# Designing a minibinder against a Spirochaetota flavodoxin-like domain-containing protein

Target sequence: MNLVIVYDSVFGNTKELAQTMGAAAASHSTVVVKHRGEVTSQDISQADMVVVASPTRAFNPTPELKEFLKDMAPGSLTGKRVAAWDTRVDVAKVNSKLLSGMVSLFGYAAPKLLTILKKKGGTAAAEAEGFFVEDKEGPVMPGEAQRAEAWISTLVKSSGERS

Starting binder sequence: GLSSDELIDKLTDFVLKGYEYEAGNFAPSKEDAYAFFLDKLGADPDAELEDAARKYFSKYPKREFEILYEYIN

Predicted structure:
Amino acid sequence: MNLVIVYDSVFGNTKELAQTMGAAAASHSTVVVKHRGEVTSQDISQADMVVVASPTRAFNPTPELKEFLKDMAPGSLTGKRVAAWDTRVDVAKVNSKLLSGMVSLFGYAAPKLLTILKKKGGTAAAEAEGFFVEDKEGPVMPGEAQRAEAWISTLVKSSGERS
Amino acid sequence: GLSSDELIDKLTDFVLKGYEYEAGNFAPSKEDAYAFFLDKLGADPDAELEDAARKYFSKYPKREFEILYEYIN
């Protein structure tokens, strides 16, 4: 099956995990991993699965990734499996009731990305997922790279059975 | 640093402006995002959004909204 991972990244953490996922998925799929500014319509059209990723910045994906997805033609993801993930700070470890409350109100990037992908016709391969960074500039929290490898490997195996 | 009032003003502005990024992606409009905010706060349905946002922030000590301010910047 053909997998495309489209990412945006500000401090390199999301890029690093996207590359890690691509390497893990290569055993079961033909994988393209590209920054949103480099991905082509042909990359998308040839994909069986499209996975998008962004850091969570002020409760949202990057504006540029959001606009990239919104600019896709209606129905362009019909017949494709989709998934979304983000990188996020673990707010439970920040002792702040206000921050926790605001995260509860406004959420994270990945659920918003997944909503857009579904509006373009995609079928969700999984619920939106998040991976932790130590702080906004990184690094990726210990164990999260392995969790990301396991997560994407499960998706590519399942989608191969359901295509 | 910023005073409590300055932080509350900046965070209120962020909440009101932050919903502009939600239009057409996650929430259908910023009005829907503001209604969501009011509902989560348990605010009076007729309340002004700015007043509701200011009330939400003003009940926390300065440290709490300093942390939030750093998170959104």

All structures and effects described here came from computation, and none was measured in an experiment.

## The target's Ser96 to Leu98 segment

The first step combined Val15Ser and Glu64Asn in the binder and was predicted to weaken binding greatly relative to the starting design, the initial baseline. In helix 1, Val15 had rested against target Phe106. In helix 4, Glu64 had hydrogen-bonded to target Ser96 and the backbone of target Lys97 and Leu98. The variant could not be placed reliably on the target. Serine offers less nonpolar surface than valine, and asparagine lacks glutamate's reach and charge, so either substitution could have been responsible.

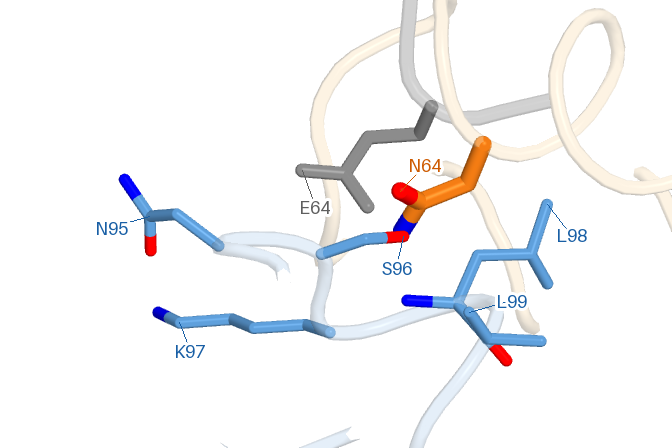
Glu64Asn overlaid on the earlier pose near target Ser96, Lys97 and Leu98, with the old side chain gray, the new one orange and target residues blue. Each close-up shows one of several predicted models, with close polar atoms joined by dashes; the text goes by what most predictions agree on, which may be fewer bonds.

Glu64Val with Asn73Arg also gave a large predicted loss. Binder Asn73, at the chain's end, had only grazed target Lys136, whereas valine at position 64 could make none of glutamate's side-chain hydrogen bonds. No dependable pose emerged. Losing Glu64 was a plausible cause in both steps, though neither isolated it.

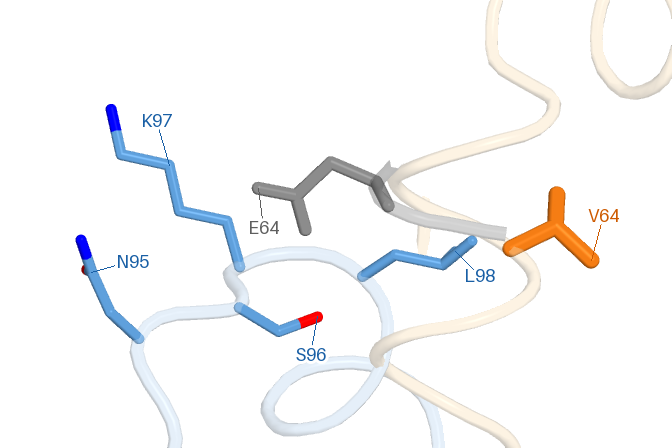
Glu64Val overlaid on the earlier pose beside target Ser96, Lys97 and Leu98.

## The rim and the nonpolar helix faces

Tyr21Val alone was expected to reduce affinity sharply. This helix 1 tyrosine had made only marginal contact with target Lys66, yet the variant had no convincing placement. Valine's branched side chain suits helices poorly and may have disturbed the binder, but the contacts did not explain the loss.

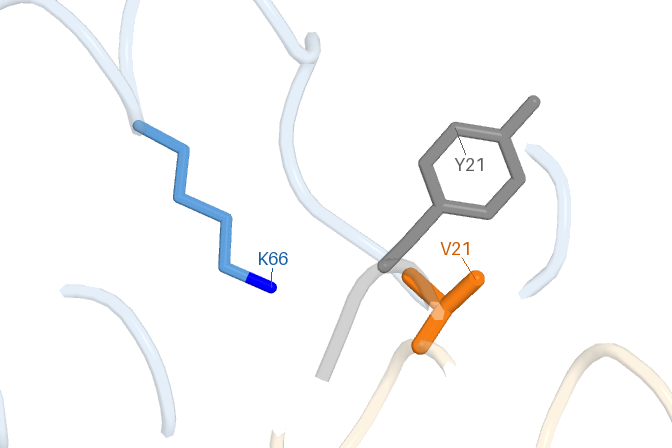
Tyr21Val beside target Lys66.

Predicted affinity was also far lower with Lys40Ser in helix 2. The lysine had merely brushed target Leu105, and the serine variant's pose was uncertain. Again, the light contact did not account for so large an effect.

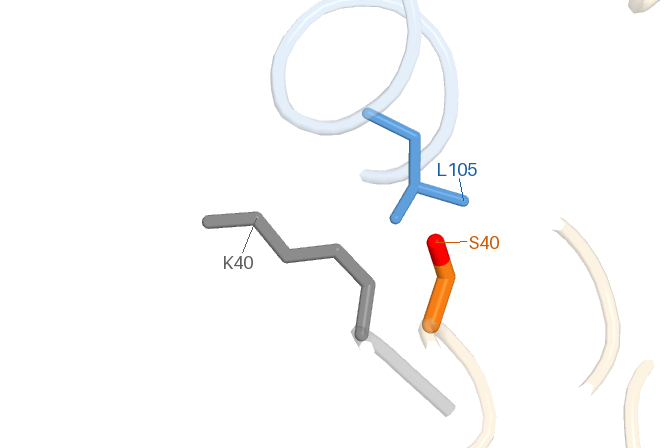
Lys40Ser overlaid on the earlier pose near target Leu105.

Phe36Tyr, a turn away in helix 2, left predicted affinity about the same. Phenylalanine had packed against target Leu105, which the more polar tyrosine scarcely reached, and binder Tyr19 lost contact with target Phe106. Neither contact therefore seemed essential, and the baseline was retained.

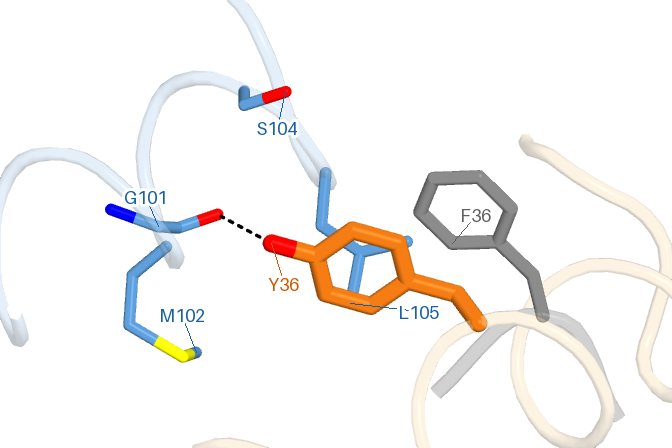
Phe36Tyr near target Met102, Ser104 and Leu105, with the old binder overlaid on the new pose.

The next step paired Ile67Val with Glu70His in helix 4 and produced a large predicted loss. Ile67 had lain against target Val94, Ser96 and Leu99, while Glu70 had lightly touched target Lys136. The variant had no reliable pose. Reduced nonpolar packing or the removal of a negative charge near the lysine might each have contributed.

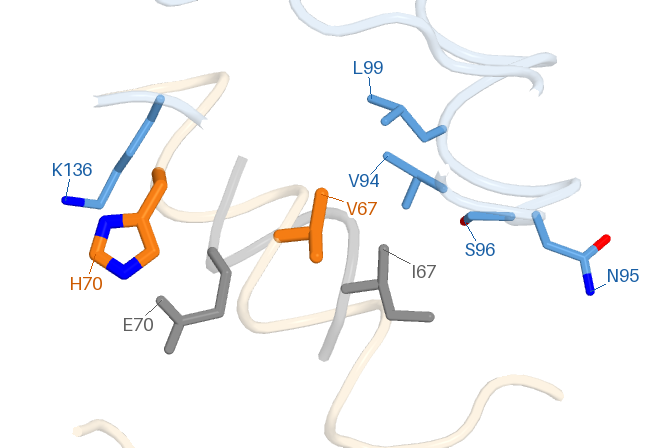
Ile67Val and Glu70His with target Val94, Ser96, Leu99 and Lys136.

Phe14Val in helix 1 made no appreciable difference to predicted binding and was not kept. The ring had covered target Ala58 and Phe59, while the smaller valine reached only Phe59. Binder Tyr19 lost its packing on target Phe106, as did binder Phe36 and Phe37 on target Leu105. Meanwhile, binder Glu20 formed a salt bridge with target Lys66, and binder Tyr21 settled against target Lys66 and Lys112. These gains may have offset the losses.

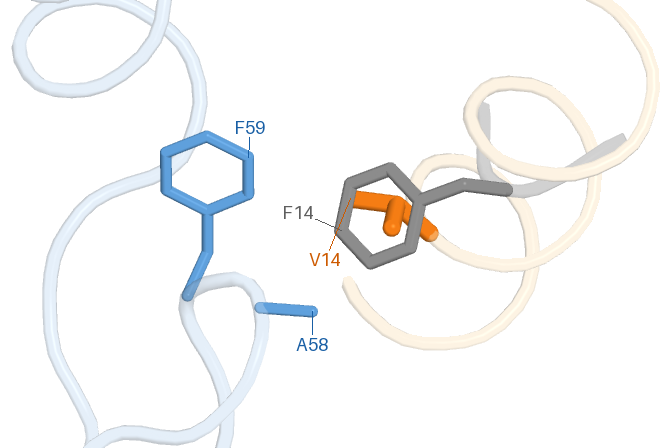
Phe14Val beside target Ala58 and Phe59, with the old binder overlaid on the new pose.

## Along the target helix from Lys97 to Phe106

Tyr60Phe, in the binder loop before helix 4, was predicted to strengthen binding and became the new baseline. Both rings lay against target Lys97 and Leu98, so removing the hydroxyl may have better suited the leucine and the hydrocarbon part of the lysine. Distant contacts shifted too: binder Phe14 exchanged target Ala58 for target Phe106, binder Tyr19 left target Phe106, and binder Tyr56 left target Leu98.

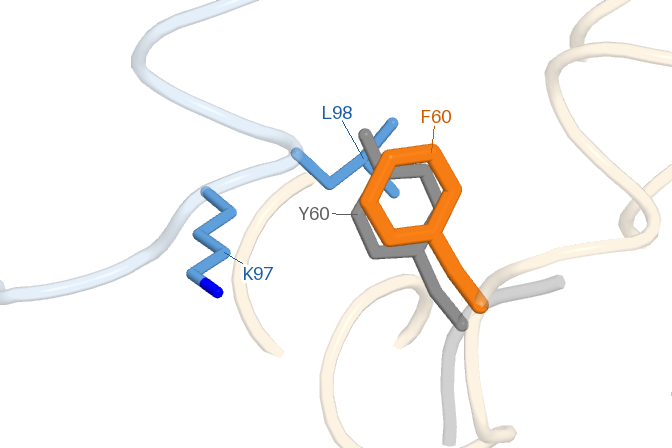
Tyr60Phe beside target Lys97 and Leu98.

Against this baseline, Gly18Met in helix 1 was predicted to be neutral. Glycine had made no persistent contact, whereas methionine reached target Phe106. Binder Phe14 also regained target Ala58, and binder Tyr56 regained target Leu98. Extra packing thus brought no evident benefit, and the glycine stayed.

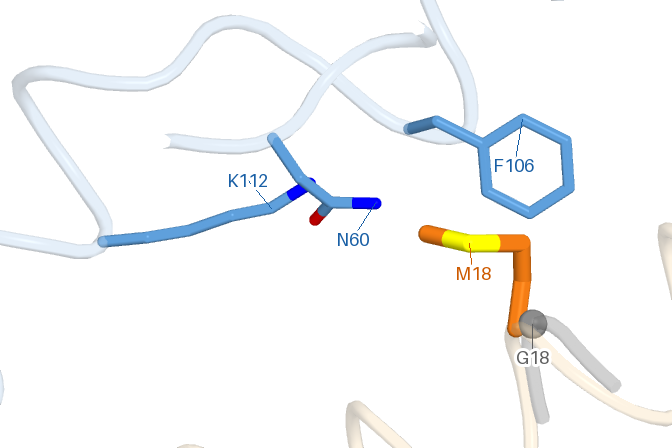
Gly18Met with target Asn60, Phe106 and Lys112.

Glu22Asp with Phe36Asn likewise left predicted affinity essentially unchanged and was set aside. Neither acid at position 22 in helix 1 engaged the target steadily, and Asn36 gave up the ring's contact with target Leu105. Possibly in compensation, binder Lys40 hydrogen-bonded to the backbone of target Ser104, and binder Leu68 met target Phe59.

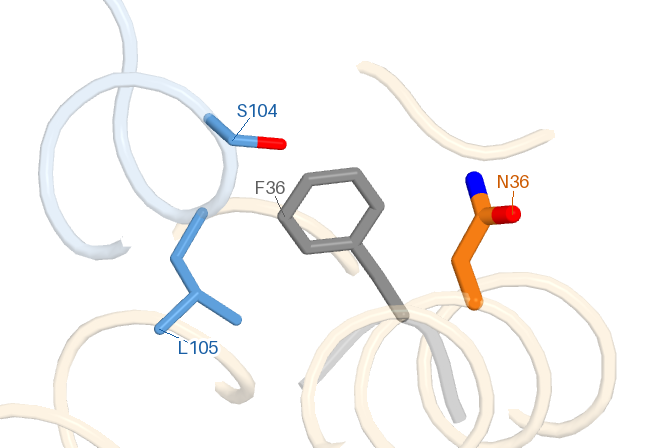
Phe36Asn near target Ser104 and Leu105.

Phe60Glu together with Glu64Gly was expected to reduce affinity severely. The first put a charge where a ring had covered target Lys97 and Leu98. The second removed the side chain that bonded to target Ser96 and the Leu98 backbone, and put a flexible glycine in a helix. No trustworthy pose remained. Every replacement of Glu64 had fared poorly, but always alongside another substitution.

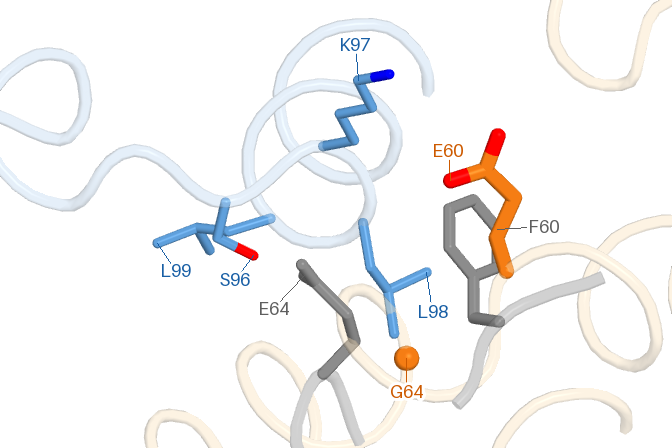
Phe60Glu and Glu64Gly overlaid on the earlier pose near target Ser96, Lys97 and Leu98.

Gly24Glu with Phe36His brought a large predicted gain, and both entered the baseline. In helix 1, Glu24 only skimmed target Lys70, as glycine had, although it could have offered charge attraction and a steadier helix. His36 replaced packing against target Leu105 with a hydrogen bond to that residue's backbone, which neither tyrosine nor asparagine had made. Binder Lys40 gained packing and a hydrogen bond with target Ser104, and binder Phe14 recovered target Ala58. The new polar contacts offered a plausible explanation, but neither substitution was tested alone.

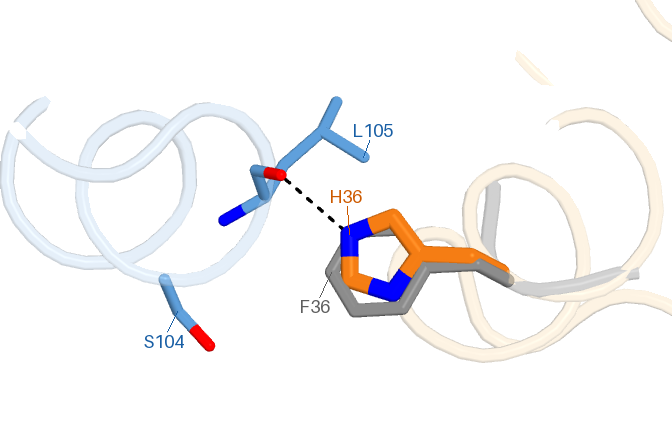
Phe36His beside target Ser104 and Leu105.

## The target patch around Lys66, Lys112 and Ile116

With Phe26Ile in helix 1, predicted affinity was far lower. In the current baseline, Phe26 nestled against target Pro61, Lys66, Lys112 and Ile116, whereas isoleucine only grazed target Thr115. Binder Tyr21 also lost target Asn60 and Lys66, and binder Asn25 lost its hydrogen bond to that lysine. Gains elsewhere, including binder Leu41 against target Leu105, apparently could not replace the broad ring.

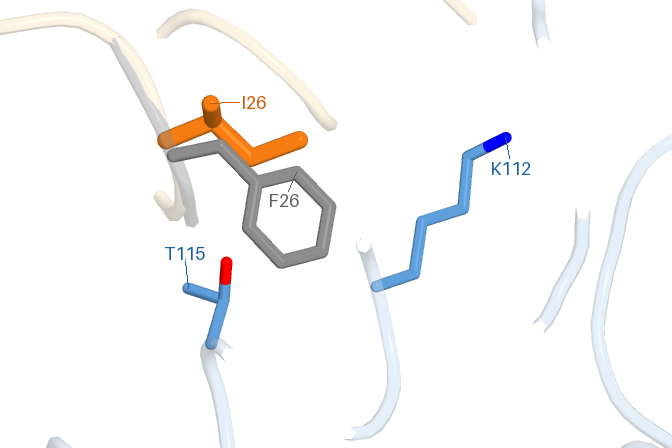
Phe26Ile near target Lys112 and Thr115, with the old binder overlaid on the new pose.

Phe26Met was predicted to weaken binding too, though less severely. Methionine made only glancing contact with target Pro111 and Thr115. Binder Asn25 and His36 lost their hydrogen bonds to target Lys66 and Leu105, respectively, and binder Tyr21 lost target Asn60 but kept Lys66. A flexible chain may have been easier to accommodate than a branched one, yet nonpolar character alone seemed insufficient.

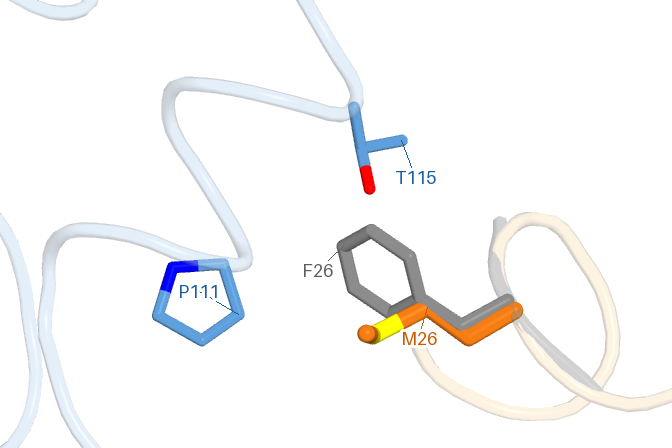
Phe26Met near target Pro111 and Thr115, with the old binder overlaid on the new pose.

A large predicted loss followed from Phe26Tyr. Tyrosine lay against target Lys112 and Thr115 but no longer against Pro61, Lys66 or Ile116. Its hydroxyl may have been too bulky or too polar for phenylalanine's position. Together, these variants suggested a preference for an unsubstituted aromatic ring, and Phe26 remained.

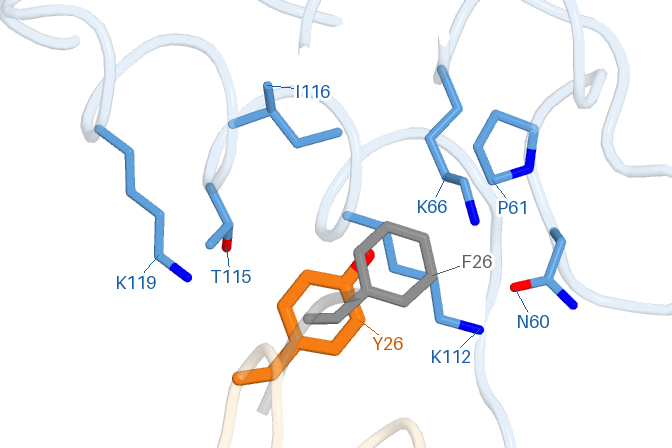
Phe26Tyr with target Pro61, Lys66, Lys112, Thr115 and Ile116.

## The aromatic residues of binder helix 4

Tyr71Arg was expected to reduce affinity greatly. Tyrosine had spanned target Phe59, Val91 and Leu99, of which arginine retained only Leu99. Binder Tyr56 also lost target Leu98 and Met102. A flexible, charged side chain was probably a poor match for this nonpolar surface.

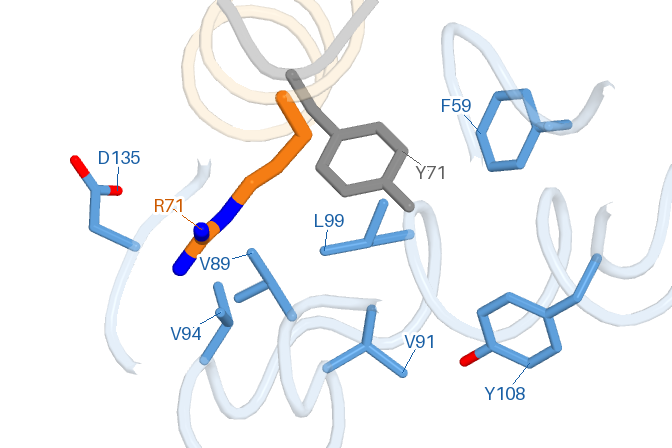
Tyr71Arg with target Phe59, Val91 and Leu99.

Phe65Leu was expected to enhance affinity and was adopted. Leucine hardly touched target Leu98, against which phenylalanine had packed, but binder Asn25 gained a hydrogen bond to target Lys70 and binder Ile72 reached target Ala58. The local contact did not explain the gain, though a smaller side chain may have let the binder settle more favorably.

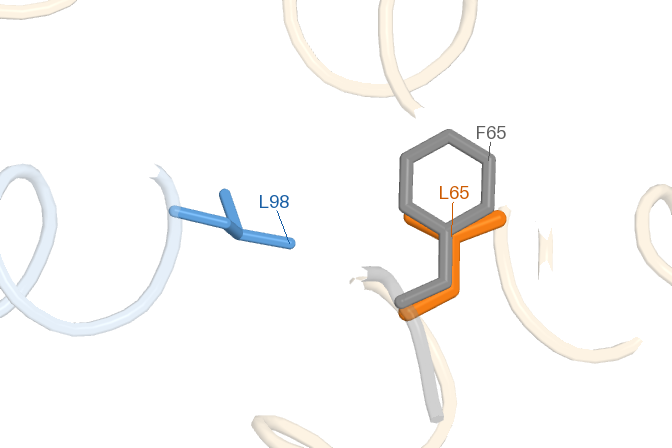
Phe65Leu beside target Leu98.

## The whole interface

The best design carried Gly24Glu, Phe36His, Tyr60Phe and Phe65Leu, and its predicted affinity was far higher than that of the starting design.

Final binder sequence: GLSSDELIDKLTDFVLKGYEYEAENFAPSKEDAYAHFLDKLGADPDAELEDAARKYFSKFPKRELEILYEYIN

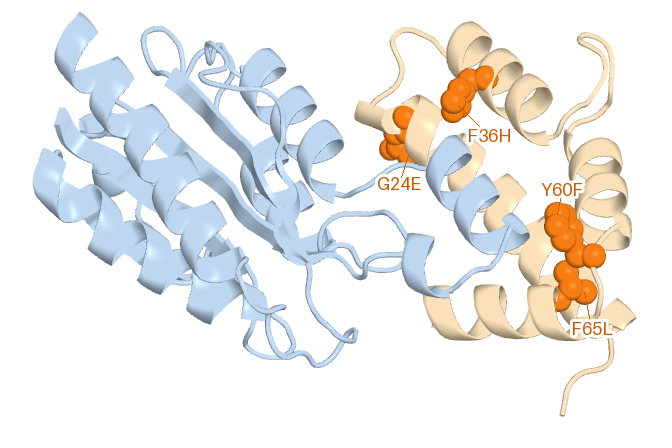
The final complex, with the target pale blue, the binder pale orange and the side chains that differ from the start shown as orange spheres.

The predictions favored a nonpolar center bordered by polar contacts. Binder Phe14, Val15, Phe37, Tyr56, Phe57, Leu68 and Ile72 together covered target Ala58, Phe59, Leu98, Met102, Leu105 and Phe106, although most of these binder positions were never varied. Single substitutions supported phenylalanine at 26 against target Lys66, Lys112 and Ile116, tyrosine over arginine at 71 against target Phe59 and Leu99, phenylalanine over tyrosine at 60, and leucine over phenylalanine at 65.

At the edges, the predictions favored keeping binder Tyr21 beside target Lys66 and the long Lys40 beside target Ser104. With the weaker evidence of paired substitutions, they also favored Glu64 bonding to target Ser96 and the Leu98 backbone, His36 bonding to the target Leu105 backbone in combination with Glu24, and retention of Ile67 and Glu70. They argued against replacing Phe26, putting charge on the nonpolar patches, or shortening rim residues merely because their contacts looked slight.